Engineer: How does a nanobody grip strands and loops that mix greasy side chains with charged and polar ones? The target is an intercellular adhesion molecule 2-like protein from perching birds.

Target: LPERVVLDPVPALEVGQSHNLTCHVVEVAPLRNLTVTLRRGEETLRTQKFGGAEGSASVVVSHLLPVSRQDHGQDVTCHAELSLRPHGPLFARAAVPVTLSVF

Starting nanobody: QVQLVESGGGLVQAGGSLRLACIASGRTSSIEVMAWFRQAPGKEREFVAAIFWSINVAYYGESVKGRFTISRDNAKNTVYLQMNRLKPEDTAVYFCAAHNRRGVIIDSPSEYDFWGQGTQVTVSS

In silico complex, binder last:
């Protein structure tokens, strides 16, 4: 299970720039069946699935955001899911949202 | 301390719809996840749906996916369960539950700290 999920801080952004939104999923065990989802408001920006060994790992998921005026005041969120569905437990953990400021 | 009160249960024909509500009171600012579970006679509690309070992300049990929708109104401290295309197999007592820790095994009843008293849903054929 992930120890924590954290979004990098985002500085004030200028329209026309691109900014790399970065989510860290720290010390997740097992990595198998991990899905990490990065969103802006209700829009999914990226979903990354992981497979592999049972061991513990830290992973990073990022998305290059082309900045627009409409991004001002929108929340960026990240959550990690670990699921063996339909037959296993569903674990989920979310980062503290980051509110975008655009000038 | 969080108190949860369910409402909206009742009798409905197969194929019909019901909307359940769960109103939270007390120290509601600490709620991270709210969920619905159900229990049919002689069975263990079954996960129905859950929603993160802060990020509006929802999860569903396989038997209800596509038919039920969980939603929240943070201003009213309320979660809803919209139940469509109801089947006799959906007959159960529906419980609202809440969890105040940031990470949770969503579909495990033992992970939830606060529970409502339940509301009966009966679906006739």
């Amino acid at each position: 299970l992930p120890e924590r999920v954290v979004l990098d801080p985002v500085p004030a952004l200028e329209v026309g720039q691109s900014h790399n939104l970065t989510c860290h999923v720290v010390e997740v065990a097992p990595l198998r069946n991990l899905t990490v989802t990065l969103r802006r408001g209700e829009e999914t920006l990226r979903t990354q699935k992981f497979g592999g060994a049972e061991g513990s790992a830290s992973v990073v998921v990022s998305h290059l955001l082309p900045v627009s005026r409409q991004d001002h005041g929108q929340d960026v969120t990240c959550h990690a899911e670990l699921s063996l569905r339909p037959h296993g437990p569903l674990f989920a953990r979310a980062a503290v949202p980051v509110t975008l400021s655009v000038f | 301390q969080v108190q949860l009160v369910e409402s909206g249960g009742g009798l409905v024909q197969a194929g019909g719809s019901l909307r359940l509500a769960c109103i939270a009171s007390g120290r509601t600012s600490s709620i991270e996840v709210m969920a619905w579970f159900r229990q049919a006679p002689g069975k263990e509690r079954e996960f129905v749906a859950a929603i993160f309070w802060s990020i509006n992300v929802a999860y569903y049990g396989e038997s209800v996916k596509g038919r039920f929708t969980i939603s929240r109104d943070n201003a009213k401290n309320t979660v809803y369960l919209q139940m469509n295309r109801l089947k006799p197999e959906d007959t159960a007592v529906y419980f609202c539950a809440a969890h105040n820790r940031r990470g949770v095994i969503i579909d495990s009843p033992s992970e939830y700290d606060f529970w409502g008293q339940g509301t009966q849903v009966t679906v006739s054929s």

Analyst: Initially, CDR2 lies against the target's strands while CDR3 hydrogen-bonds to its backbone. Structures and binding effects here are computed judgements of the interface, not measurements. Numbering is sequential along each chain. Replaced residues are the binder's, and their contacts are the target's.

Engineer: In CDR3, G103 grazes F91, A92 and R93. Would you expect G103Y to destabilise the complex?

Analyst: Yes, severely, by prediction. No reliable pose emerges, perhaps because this spot needs glycine's smallness or flexibility.

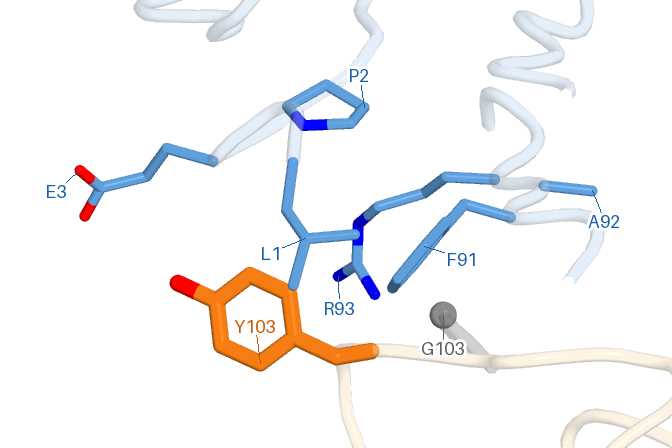
G103Y near target F91, A92 and R93, with the old side chain gray, the new orange and the target blue. Throughout, dashed lines are the polar contacts of just the one model drawn; the discussion ignores those that don't recur across predictions.

Engineer: In CDR2, I55 rests on T77 and H79. Is I55R a gain-of-binding variant?

Analyst: No, it loses much predicted binding and has no dependable pose. A long, charged side chain probably fits poorly here.

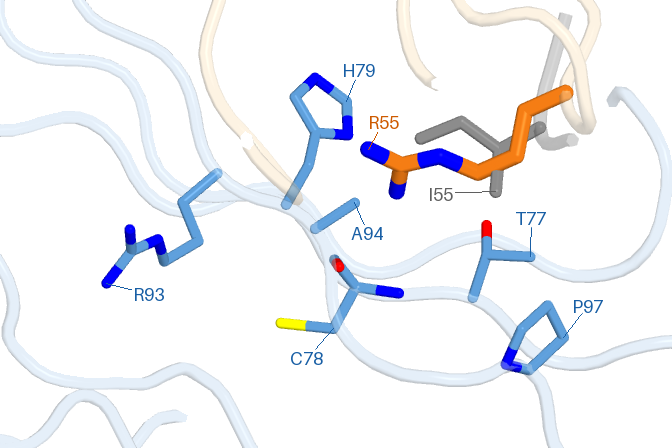
I55R, overlaid on the earlier pose, near target T77 and H79.

Engineer: CDR3's I105 lies against P89 and F91. Would I105F be preferred over the starting design?

Analyst: Yes, it is predicted to bind better and becomes the working design. The ring touches L1 and F91, plausibly covering more of this hydrophobic patch.

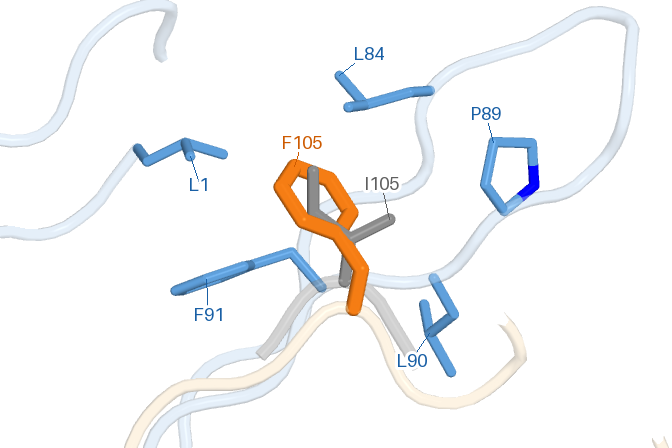
I105F near target L1, P89 and F91.

Engineer: CDR2's S54 touches P97, and F105 touches L1 and F91. Does S54N+F105V retain, exceed or fall short of the working design's binding?

Analyst: It falls short in the prediction. N54 only brushes P97, and V105 rests on P89 instead. Losing the ring may matter, but either replacement could be responsible.

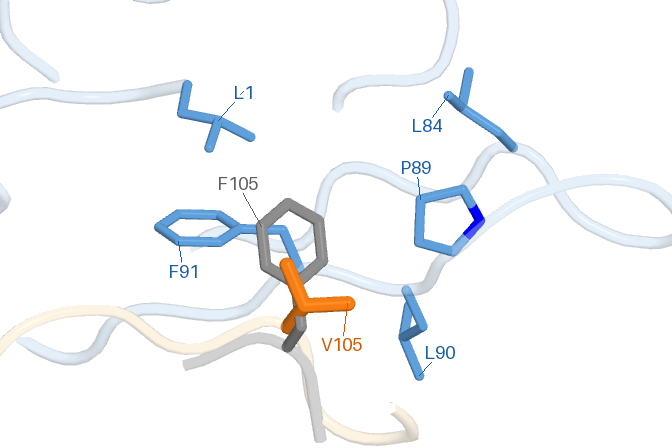
F105V near target L1, P89 and F91.

Engineer: CDR2's F52 covers A92 and A94, and CDR3's D107 touches P89. What does F52T+D107Y do to the interaction?

Analyst: It greatly loosens the modelled interaction, leaving no credible pose. Lost aromatic packing or added bulk could each explain that.

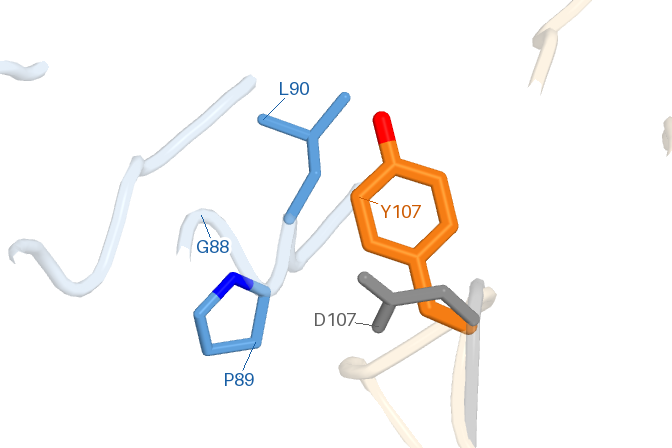
D107Y, overlaid on the earlier pose, near target G88, P89 and L90.

Engineer: I55 now contacts T77, H79 and A94, and its backbone hydrogen-bonds to R39. Would I55L destabilise the complex?

Analyst: Yes, it is likely much less stable, and its placement is uncertain. Leucine matches isoleucine's size but branches farther from the backbone, so shape may matter.

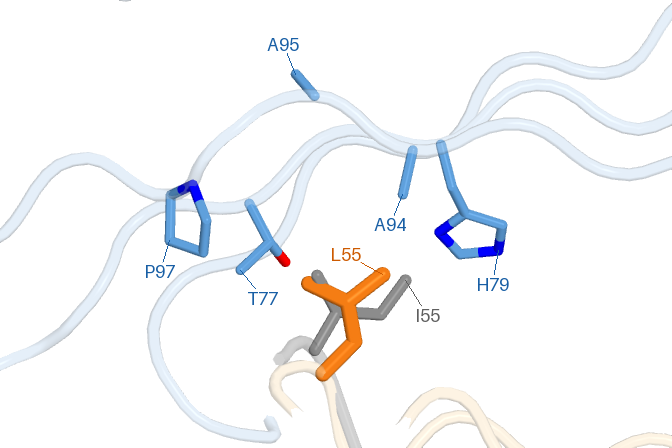
I55L near target T77, H79 and A94.

Engineer: From those same contacts, should I55T count as a gain of binding?

Analyst: Yes, it gains predicted binding and is kept. T55 still touches T77 and H79 and adds a hydrogen bond to H79. Binder F52 and Y59 also engage H79, though binder N56 loses its bond to E42. Threonine probably suits because it keeps isoleucine's beta branch while offering histidine a hydroxyl.

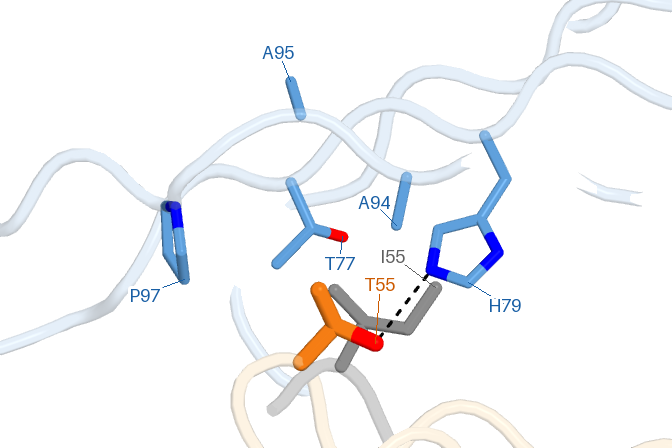
I55T near target T77 and H79.

Engineer: F52 touches H79, A92 and A94. CDR2's Y59 hydrogen-bonds to H79 and E81 and lies against E81 and A92. Would F52Y+Y59V be preferred?

Analyst: No, the working design is expected to bind far better. The variant finds no convincing pose. Valine cannot make tyrosine's side-chain hydrogen bonds, but the new hydroxyl at 52 may also interfere.

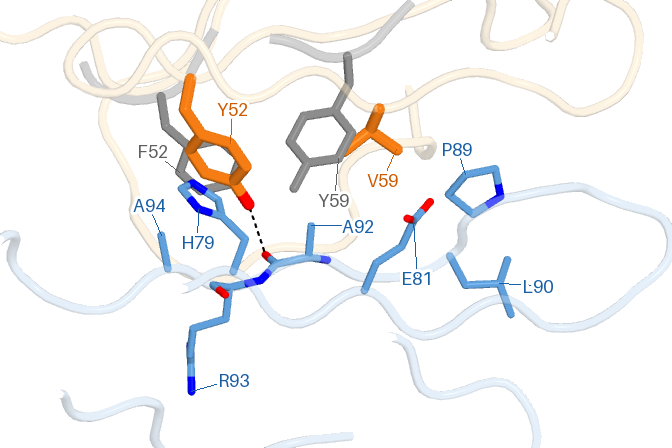
F52Y+Y59V near target H79, E81, A92 and A94.

Engineer: F105 sits against L1, P89 and F91. Does F105L match, exceed or fall short of the current binding?

Analyst: It is predicted to fall far short, without a trustworthy pose. The patch may prefer a ring, though the contacts don't explain why leucine fails to dock when isoleucine does.

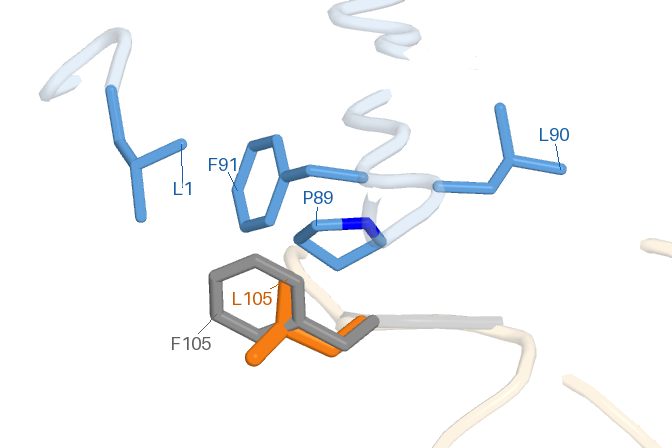
F105L near target L1, P89 and F91.

Engineer: CDR3's R102 pairs backbones with A94, hydrogen-bonds to A95's backbone and touches A94 and V96. What does R102Q do?

Analyst: It loosens the computed interaction. Those contacts give way to a backbone hydrogen bond to R93, suggesting that arginine's reach helps seat the loop.

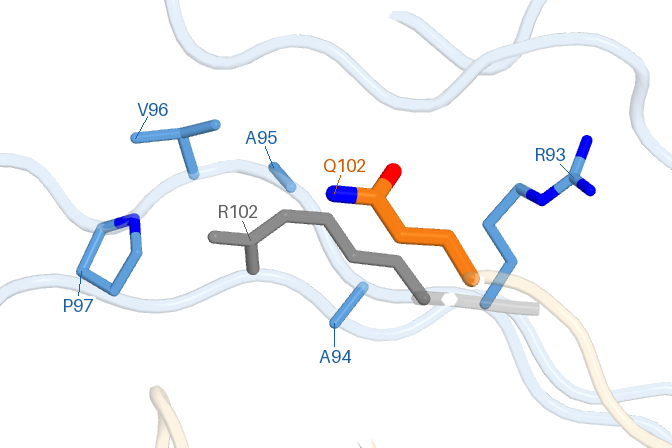
R102Q near target R93, A94, A95 and V96.

Engineer: S54 leans on P97. Would you expect S54I to destabilise the complex?

Analyst: Yes, that is likely. I54 still touches P97, but binder R102 loses its backbone pairing with A94 and its contact with V96. The added bulk may displace CDR3.

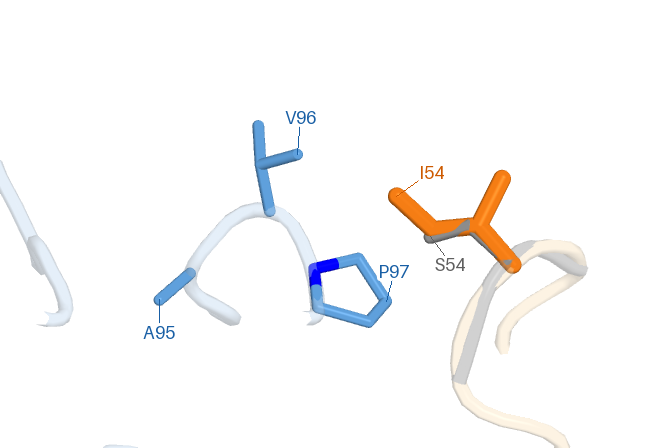
S54I near target A95, V96 and P97.

Engineer: At that same contact with P97, is S54F a gain-of-binding variant?

Analyst: No, the predicted loss is large. The ring scarcely meets P97, and binder R102 again loses its pairing with A94, although binder D107 gains contact with P89 and L90. Position 54 seems to favor something small.

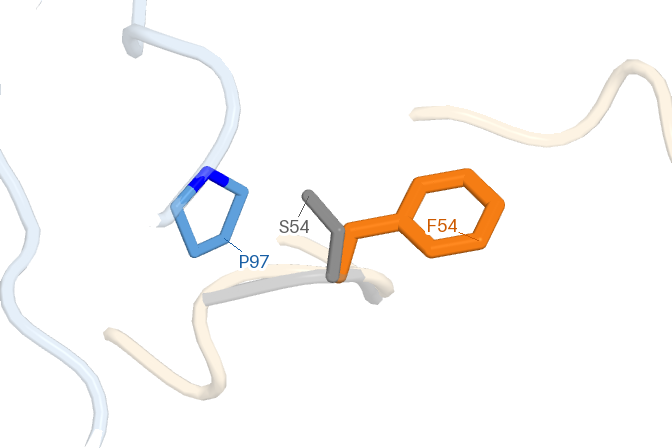
S54F near target P97.

Engineer: R102 still engages A94, A95 and V96. Would R102V be preferred?

Analyst: No, the working design has far better predicted binding. No firm pose results. Like glutamine, valine lacks arginine's length and charge, and its side chain cannot hydrogen-bond at all.

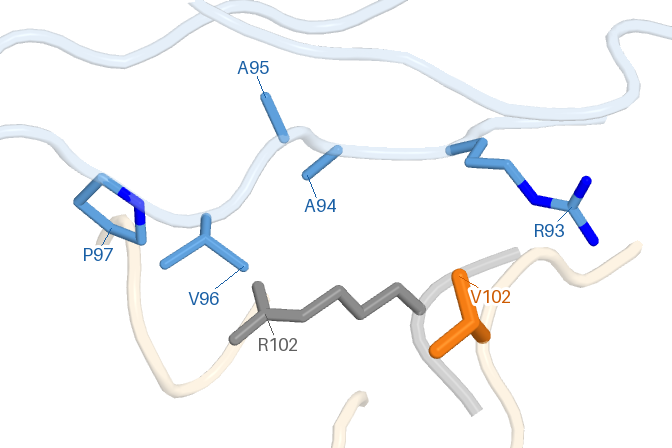
R102V near target A94, A95 and V96.

Engineer: CDR3's V104 pairs backbones with A92, while D107 now only skims G88, P89 and L90. Where does V104A+D107T stand against the working design?

Analyst: It exceeds it in predicted binding, and both replacements carry forward. A104 keeps the pairing, and T107 hydrogen-bonds to L90's backbone. Less bulk at 104 or a neutral hydroxyl at 107 could help, but this step cannot separate them.

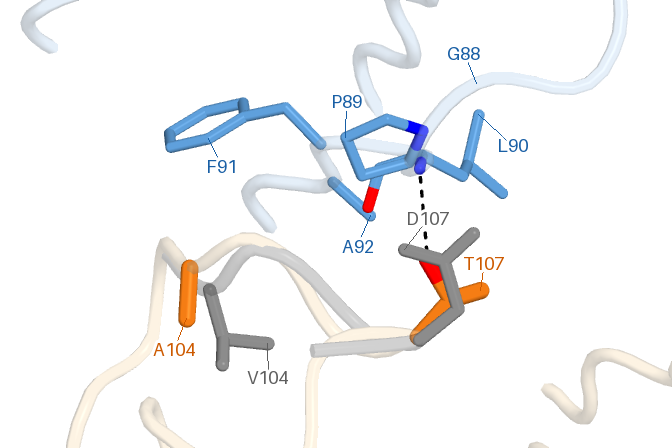
V104A+D107T near target G88, P89, L90 and A92.

Engineer: T55 touches T77, H79 and P97 and hydrogen-bonds to H79. Y59 hydrogen-bonds to H79 and E81 and rests on E81, L90 and A92. What does T55N+Y59Q do?

Analyst: It sharply loosens the predicted interaction, and the pose is unresolved. Both stay polar, so the missing beta branch, the missing ring or both may be responsible.

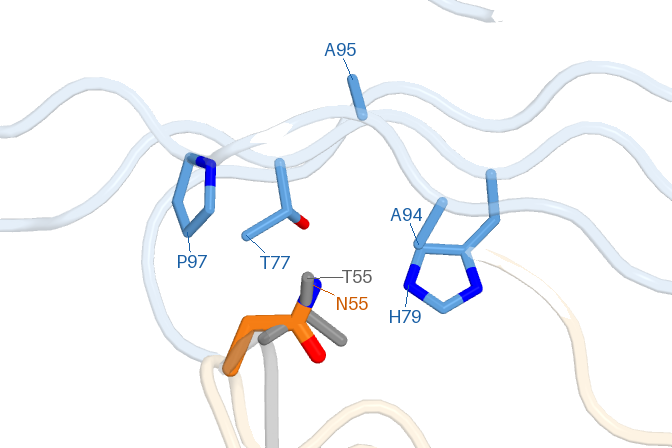
T55N, overlaid on the earlier pose, near target T77, H79 and P97.

Engineer: A104 pairs backbones with A92. Would A104M destabilise the complex?

Analyst: Yes, it likely does. The pairing survives, but methionine adds no packing, and binder R102 trades its hydrogen bond to A95 for packing against A94. A long side chain may nudge the loop.

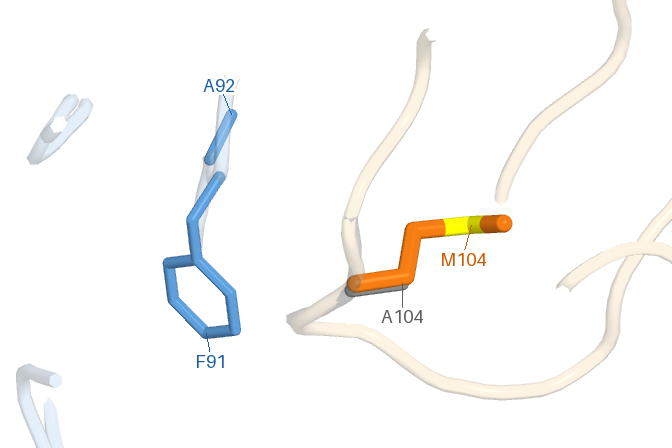
A104M near target F91 and A92.

Engineer: Which design is best overall?

Analyst: The one carrying I55T+V104A+I105F+D107T, with a confidently modelled interface and far better predicted binding than the start.

Final nanobody: QVQLVESGGGLVQAGGSLRLACIASGRTSSIEVMAWFRQAPGKEREFVAAIFWSTNVAYYGESVKGRFTISRDNAKNTVYLQMNRLKPEDTAVYFCAAHNRRGAFITSPSEYDFWGQGTQVTVSS

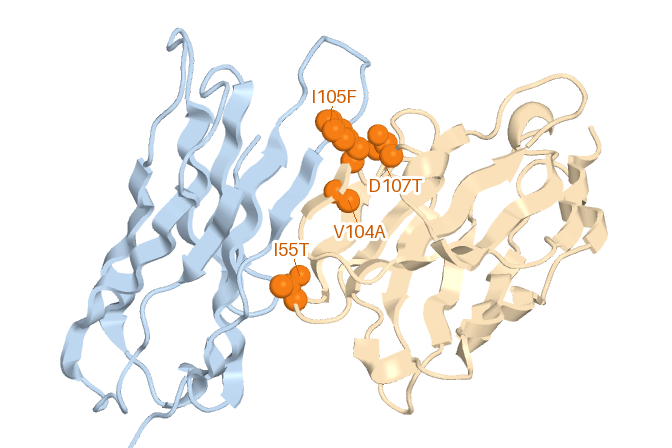
The final complex, with the target pale blue, the binder pale orange and side chains that differ from the start as orange spheres.

Engineer: So what does this target want from a binder?

Analyst: The predictions favor a CDR3 whose backbone at 102, 104 and 106 pairs with target A94, A92 and L90. Along it, they favor arginine at 102, glycine at 103, and phenylalanine at 105 against target L1, L84, P89 and F91. Alanine at 104 and threonine at 107 are supported as a pair.

In CDR2, they favor a small serine at 54 and a beta-branched hydroxyl at 55, facing target H79. The binder's aromatic F52 and Y59 look worth keeping, with Y59 bonding to target H79 and E81, though neither is tested alone. They argue against bulk at 54, 103 and 104, leucine or arginine at 55, shortening 102, and giving up the ring at 105.